# Shaping a minibinder against a PASTA domain-containing protein

The target was a PASTA domain-containing protein, possibly just one domain of it. Its site combined helices and loops, with nonpolar side chains lying among acidic ones. The binder had 92 residues and met this surface with two helices. Every structure and outcome here was predicted by computer, without experimental confirmation.

Target sequence: MYHGSVTLTEARNYLRSELLAVAAIVVPDQTPTVTQDVGPVGQGALSDESGPESVCTITVETGDPTTTPDPEAQIGFAAETLESRGWKVTVSEPAEGRHELTARRQGYDLTVSAQTTDWRLTLTGQTPYVDDL

Starting binder: DDDDDDDDVEARLRYYKRKFLRYYRLLIRLFRKQAKVVRAYRAAKAAGGPGGEAAQRYLEGKLREKKRIFRKFFRKYVRYLRKYQRLKERHQ

Structure prediction before any mutation:
């Protein structure tokens, strides 16, 4: 059970700020874009669990469209960036040109994804479940 | 004299940007070399046996040293990037 004094709005703002900051470090000289900001979404819609707790999901995209994609380097750089900011990072084995990591911190979840055929780097995060008061 | 202030800020912004981009390009080159070692490590792991285990140990040591060097320059990269961002924000 998560017992922070953090509201869902505060969790959403922290997550968005982290995603944008990490994106700006991993791909400098490009402006990251929030492409998804969904929530609050309750647990009970698709779960056996019910209650007033909710999450937000945010997606940030960045990348340099003028360069040849280097997803292995980008995921490695993202891992180092996230680790330096206190995230616990797991780098997945690449499959079919898709390179990915997951990261966790204080109940937040984050996925970074890059593909060989795509210059874009995608960062998707989810807040912890927080009372939506 | 206002022109002098603006030129000084612009010159500092160009300097910080040149520095963090130089470190960024270096870090990418270092990571590409690291990626080659990771692929060799995975091949040694897949091969298995005493030879594969010996190769894994050697490559693990090589990876630790390369990560140490990478992190050293990564801190410099972030420092100059932050200096650039802070100065740009103050003079928006």
């Amino acid at each position: 059970m998560y017992h922070g004094s953090v509201t869902l709005t505060e969790a959403r703002n922290y997550l968005r700020s982290e995603l944008l900051a990490v994106a700006a470090i991993v791909v400098p000289d490009q402006t990251p874009t929030v492409t998804q900001d969904v929530g609050p979404v309750g647990q009970g819609a698709l779960s056996d669990e019910s209650g007033p707790e909710s999450v937000c999901t945010i997606t940030v995209e960045t990348g340099d469209p003028t360069t040849t994609p280097d997803p292995e380097a980008q995921i490695g750089f993202a891992a180092e960036t996230l680790e330096s900011r206190g995230w616990k990072v797991t780098v997945s084995e690449p499959a079919e040109g898709r390179h990915e990591l997951t990261a966790r911190r204080q109940g937040y979840d984050l996925t970074v994804s890059a593909q060989t055929t795509d210059w874009r780097l995608t960062l998707t995060g989810q807040t912890p479940y927080v009372d939506d008061l | 004299d206002d022109d002098d202030d603006d030129d000084d800020v612009e010159a500092r912004l160009r300097y910080y940007k040149r520095k963090f981009l130089r470190y960024y390009r270096l870090l990418i080159r270092l990571f590409r070399k690291q990626a080659k070692v990771v692929r060799a490590y995975r091949a040694a792991k897949a091969a298995g046996g005493p030879g594969g285990e010996a190769a894994q140990r050697y490559l693990e040591g090589k990876l630790r040293e390369k990560k140490r060097i990478f992190r050293k320059f990564f801190r410099k990269y972030v420092r100059y990037l932050r200096k650039y961002q802070r100065l740009k924000e103050r003079h928006q």

Each design was built on the best one so far, the working design, and compared with it.

## Tyr24Arg

We begin in the binder's first helix, where Tyr24 hydrogen-bonded to the backbone of target Val26 and rested against target Pro28 and Phe77. With arginine there, predicted binding improved, and this became the working design.

Arg24 kept those contacts. Elsewhere, binder Leu81 reached target Pro28, while binder Arg42 and Lys88 formed salt bridges with target Glu93 and Asp29, respectively. Arginine offers a greasy stem and a hydrogen-bonding tip, and its charge may have suited this acidic surface.

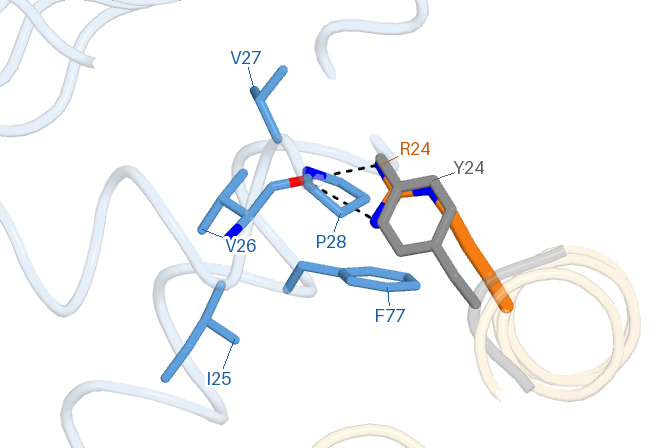
Tyr24Arg near target Val26, Pro28 and Phe77, with the old side chain gray, the new one orange and target residues blue. Each close-up shows one of several predicted models, with close polar atoms joined by dashes; the text goes by what most predictions agree on, which may be fewer bonds.

## Arg24His + Ile28Leu

Binder Arg24 held the backbone of target Val26, and binder Ile28 lay against target Phe77. The design with histidine and leucine ranked worse.

His24 kept its packing but lost the hydrogen bond, and Leu28 only grazed target Ala73. Either loss could have been responsible.

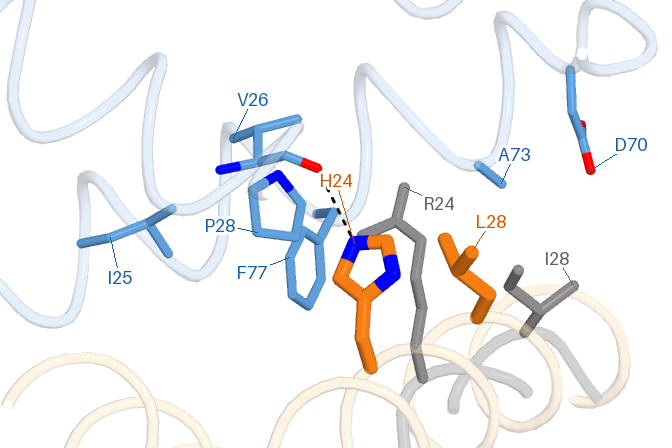
Arg24His + Ile28Leu beside target Val26, Pro28, Ala73 and Phe77.

## Phe74Asn

In the binder's second helix, Phe74 sat against target Phe77, Glu80 and Thr81. When it became asparagine, predicted affinity fell sharply.

Asn74 hardly reached target Phe77. A small polar side chain probably could not replace the ring's broad nonpolar surface.

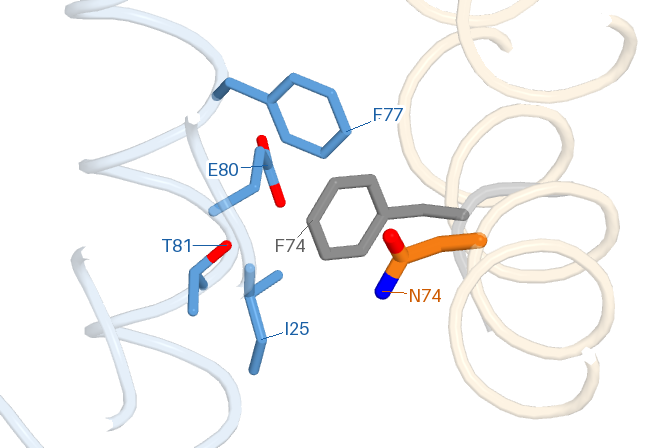
Phe74Asn with target Phe77, Glu80 and Thr81.

## Phe20Leu + Val78Met

Binder Phe20 leaned on target Pro28, while binder Val78 just brushed target Ile25. Computed binding went down steeply with the pair.

Yet Leu20 still met that proline, and Met78 packed against the isoleucine. Binder Lys88 lost its salt bridge and Arg71 its packing, but the contacts did not clearly explain so large a drop, or which substitution caused it.

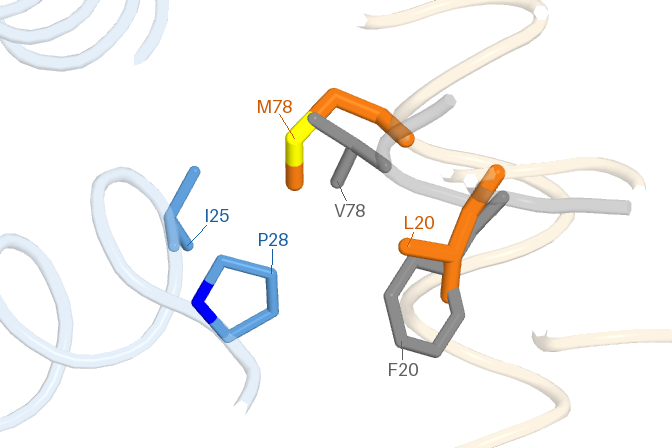
Phe20Leu + Val78Met next to target Ile25 and Pro28.

## Arg71Met

Binder Arg71 lay along target Glu80 and formed salt bridges with it and Glu83. With methionine, the modelled interface deteriorated.

Met71 only skimmed target Glu80 and Ser84, and binder Phe74 slipped off target Phe77. These glutamates seemed to call for a positive partner.

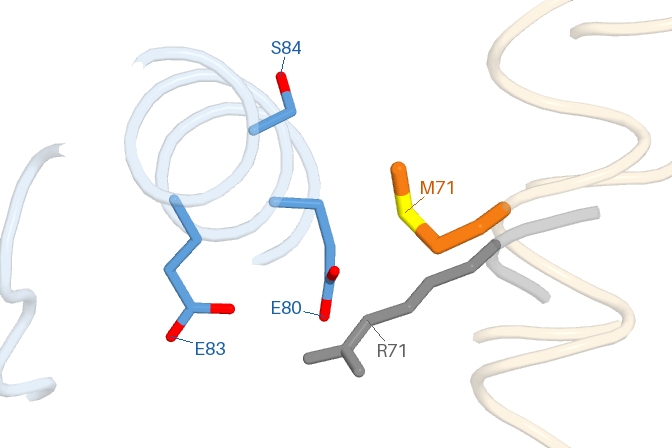
Arg71Met facing target Glu80, Glu83 and Ser84.

## Arg42Val

Binder Arg42 made a salt bridge with Glu93 in a target loop. Valine left predicted binding essentially unchanged, and the working design stayed.

Val42 found no lasting contact, so that bridge apparently contributed little, perhaps because water competes well for exposed charges.

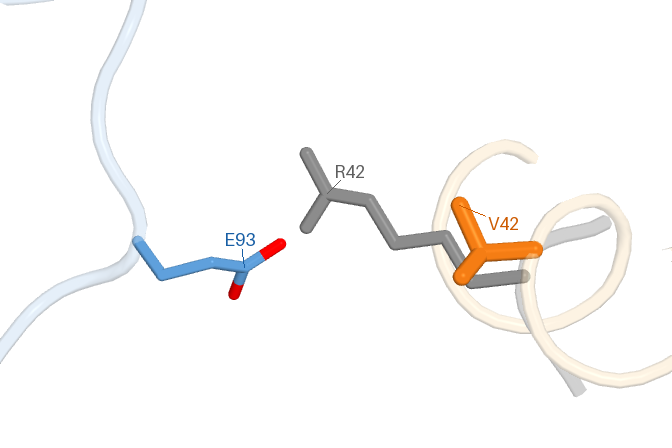
Arg42Val and target Glu93.

## Arg24His

Here histidine alone replaced binder Arg24, the partner of target Val26, Pro28 and Phe77. Predicted affinity fell.

His24 retained the packing without the backbone hydrogen bond, and the contacts that had arrived with arginine at binder positions 42, 81 and 88 disappeared. Histidine, shorter and mostly neutral, likely lacked the reach. It was enough to cause a decline without Ile28Leu.

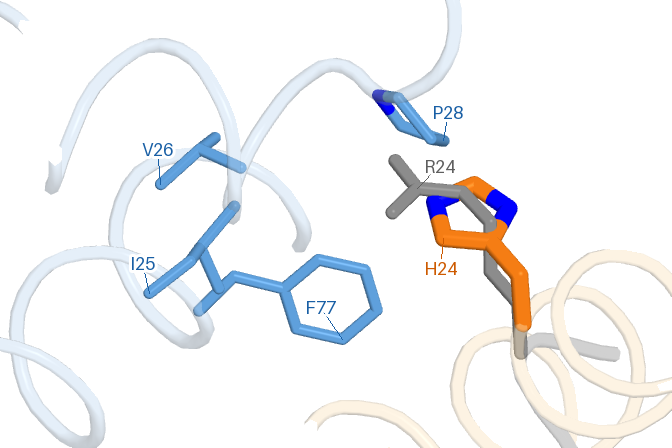
Arg24His near target Val26, Pro28 and Phe77.

## Arg82Tyr + Tyr84Lys

Binder Arg82 sat near a like charge, target Arg85, while binder Tyr84 touched and hydrogen-bonded to target Asp29. Computed binding held about level, and the pair was not kept.

Tyr82 packed against target Ile25, and Lys84 formed a salt bridge with Asp29 as binder Lys88 lost its own. Gains and losses may have cancelled.

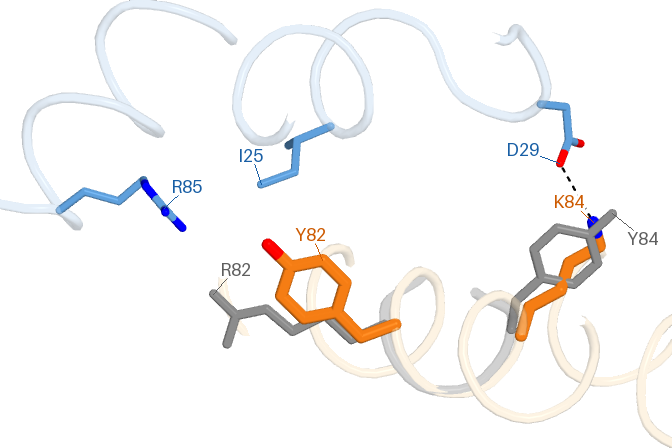
Arg82Tyr + Tyr84Lys with target Ile25, Asp29 and Arg85.

## Phe70Tyr + Phe74Asn

Binder Phe70 rested on target Glu80, and binder Phe74 covered target Phe77, Glu80 and Thr81. This combination ranked worse.

Both new residues packed against Glu80 alone, and binder Phe31 shifted from target Glu72 toward Phe77 and Glu80. The missing ring at 74 was again the likely problem, although the decline was milder than with Phe74Asn by itself.

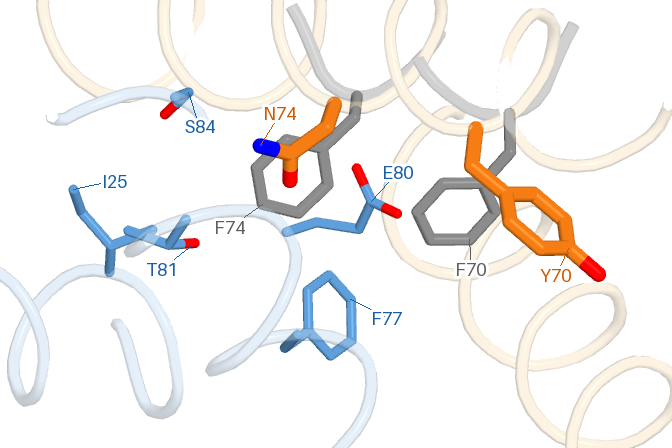
Phe70Tyr + Phe74Asn beside target Phe77, Glu80 and Thr81.

## Arg24Phe

Binder Arg24 combined packing with its hydrogen bond to target Val26. With phenylalanine, predicted binding was reduced.

Phe24 still lay against target Pro28 and Phe77, but its ring had no donor for the backbone. Since both tyrosine and arginine had made that bond, packing alone seemed insufficient.

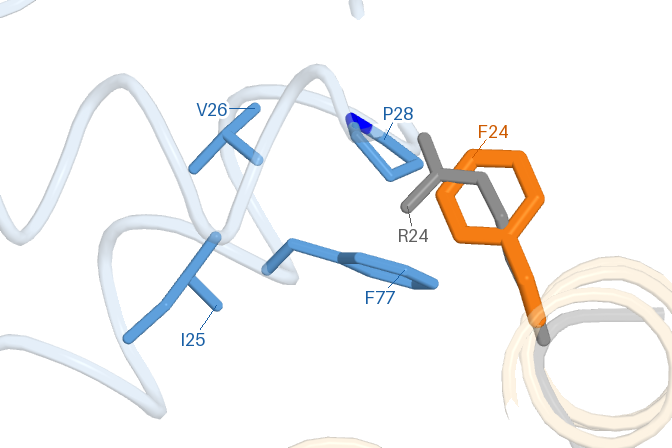
Arg24Phe alongside target Val26, Pro28 and Phe77.

## Tyr77Phe

Binder Tyr77 hydrogen-bonded to the backbone of target Ile25 and packed against target Phe77. On removing its hydroxyl, the modelled interface deteriorated.

The new ring made only glancing contact with either residue, and binder Lys17 and Lys88 lost their salt bridges to target Asp29. The hydroxyl had probably anchored the ring and helped seat its surroundings.

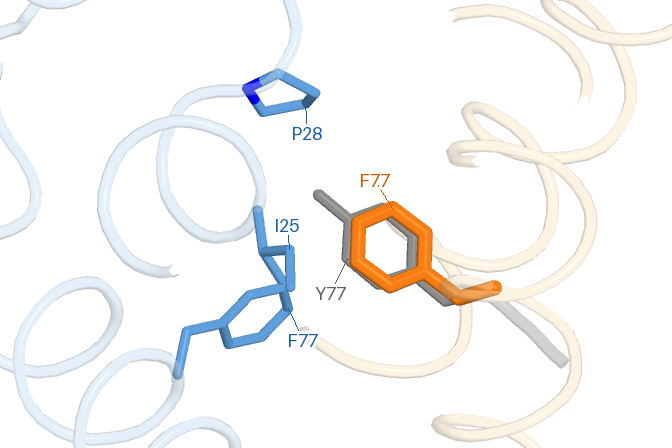
Binder Tyr77Phe with target Ile25, Pro28 and Phe77.

## Phe31Tyr + Gln85Met

Binder Phe31 lay over target Glu72, Ala73 and Gly76, while binder Gln85 scarcely touched target Ala24. Predicted affinity rose, and both substitutions entered the working design.

Tyr31 covered the same patch, where small residues leave room for a ring, and Met85 remained marginal. Binder Phe74 gained contact with target Ile25. Slightly better seating might account for the gain, but neither substitution could be credited alone.

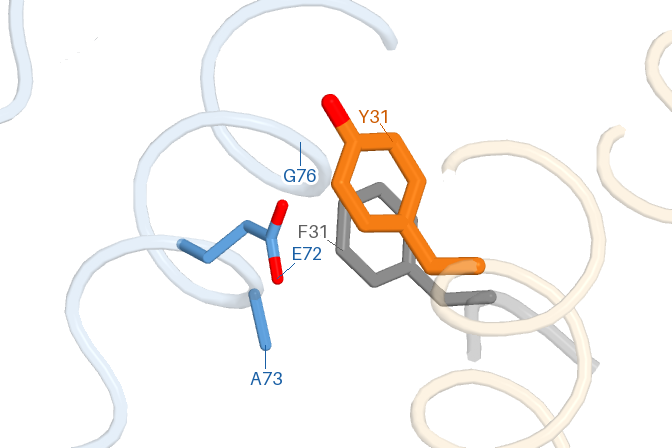
Phe31Tyr over target Glu72, Ala73 and Gly76.

## Ile28Thr + Tyr31Met

Binder Ile28 now touched target Ala73 and Phe77, beside binder Tyr31 on target Glu72, Ala73 and Gly76. With threonine and methionine, the design ranked about the same and was set aside.

Thr28 made only faint contacts, but Met31 reached target Ala73, Gly76 and Phe77, and binder Lys67 paired with target Glu80 and Glu83. These gains may have offset lost packing, including some at binder Phe70 and Phe74.

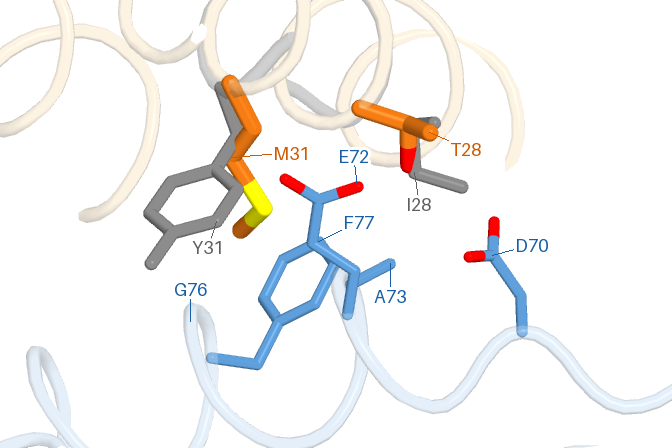
Ile28Thr + Tyr31Met near target Asp70, Glu72, Ala73, Gly76 and Phe77.

## Arg71Glu

This substitution reversed the charge of binder Arg71, the partner of target Glu80 and Glu83. Computed binding went down.

The salt bridges vanished, and Glu71 placed a negative charge near target Glu80. As with methionine, losing the positive partner probably mattered, here with repulsion added.

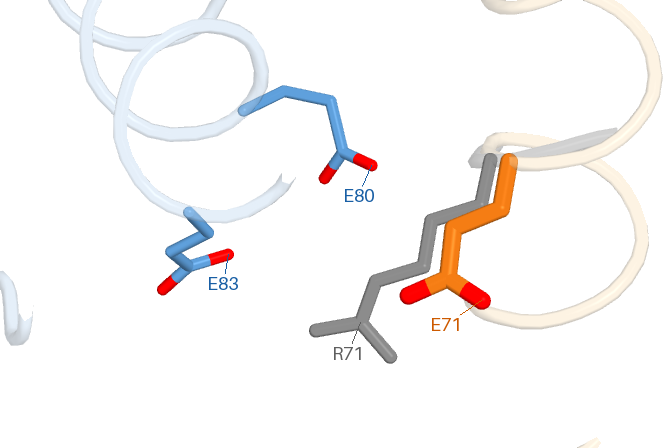
Arg71Glu opposite target Glu80 and Glu83.

## Arg24His

In the updated working design, binder Arg24 still bonded to target Val26 and lay against Pro28 and Phe77. With histidine in this setting, predicted binding was greatly reduced.

The backbone bond was again missing. Binder Leu81 also left target Pro28, and binder Tyr84 let go of target Asp29, suggesting that position 24 supported the grip on this whole loop.

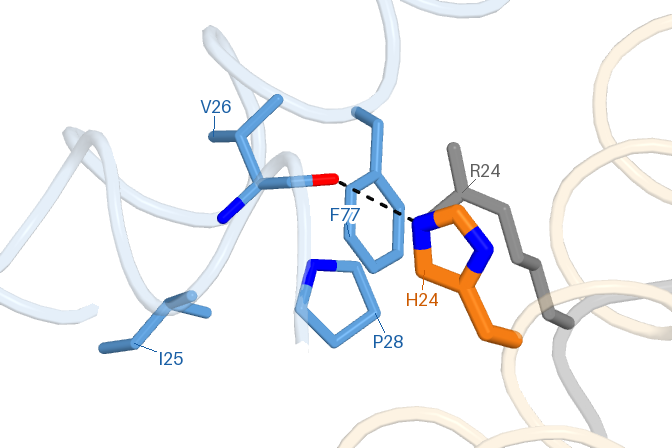
Arg24His against target Val26, Pro28 and Phe77.

## Arg24Lys + Lys88Asn

Binder Arg24 held target Val26, Pro28 and Phe77, while binder Lys88 paired with target Asp29. The design carrying lysine and asparagine ranked worse.

Lys24 kept only Phe77, Asn88 had no stable partner, and binder Lys17 and Tyr84 lost their polar links to Asp29. Charge alone may not replace arginine's broad tip, though the change at 88 clouded that inference.

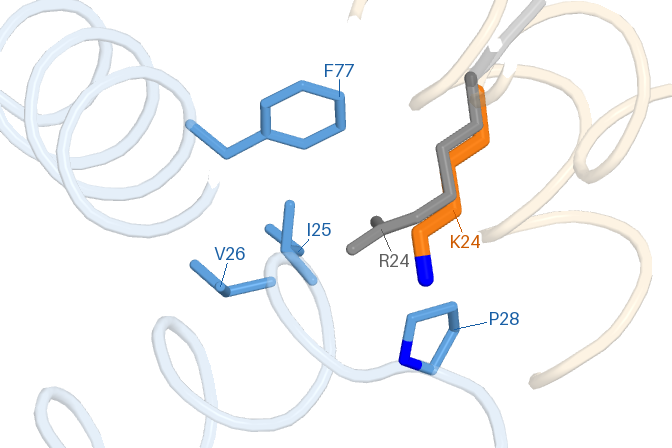
Arg24Lys with target Val26, Pro28 and Phe77.

## Phe20Met

Binder Phe20 rested against target Pro28. Methionine left predicted affinity about where it was, and phenylalanine was retained.

Met20 made the same contact, so an aromatic ring appeared unnecessary. This did not settle leucine's part in the earlier decline with Val78Met.

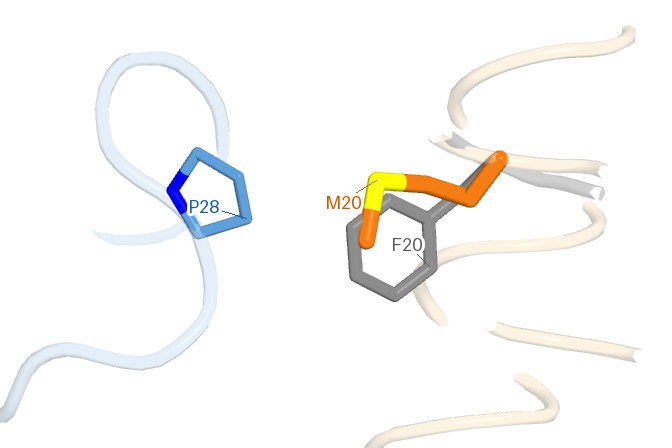
Phe20Met beside target Pro28.

## Leu81Phe

Binder Leu81 nestled against target Ile25 and Pro28. With phenylalanine, computed binding went down.

Phe81 kept those contacts and added target Ala24, but binder Phe74 lost target Ile25 and binder Tyr84 lost target Asp29. The bulkier ring may have displaced its neighbours.

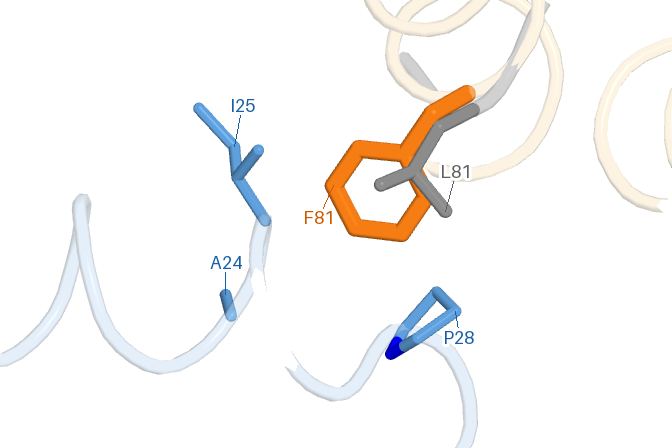
Leu81Phe among target Ala24, Ile25 and Pro28.

## The resulting design and the target's preferences

The best design carried Tyr24Arg + Phe31Tyr + Gln85Met. It ranked far better than the start, with a confidently predicted interface.

Final binder: DDDDDDDDVEARLRYYKRKFLRYRRLLIRLYRKQAKVVRAYRAAKAAGGPGGEAAQRYLEGKLREKKRIFRKFFRKYVRYLRKYMRLKERHQ

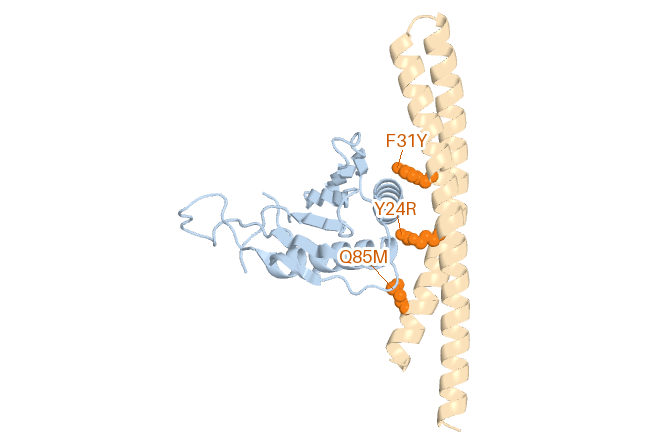
The whole final complex, with the target pale blue, the binder pale orange and side chains differing from the start as orange spheres.

The predictions favored nonpolar packing around target Ile25, Pro28 and Phe77, secured by hydrogen bonds to the target's backbone. That meant arginine at binder position 24, reaching target Val26, and tyrosine at binder position 77, reaching target Ile25. They also favored a large nonpolar side chain such as phenylalanine at binder position 74, leucine at 81, and a positive residue at 71 facing target Glu80 and Glu83.

Other binder positions looked more forgiving. Position 20 accepted methionine, position 31 accommodated tyrosine or methionine alongside other substitutions, and the salt bridge from 42 was dispensable. Binder Lys17, Tyr84 and Lys88 surrounded target Asp29, though their individual worth was never isolated.

The predictions argued against giving up either backbone hydrogen bond, putting a small polar residue at binder position 74, neutralizing or reversing the charge at 71, and enlarging 81 to phenylalanine, whose added contact came with losses nearby.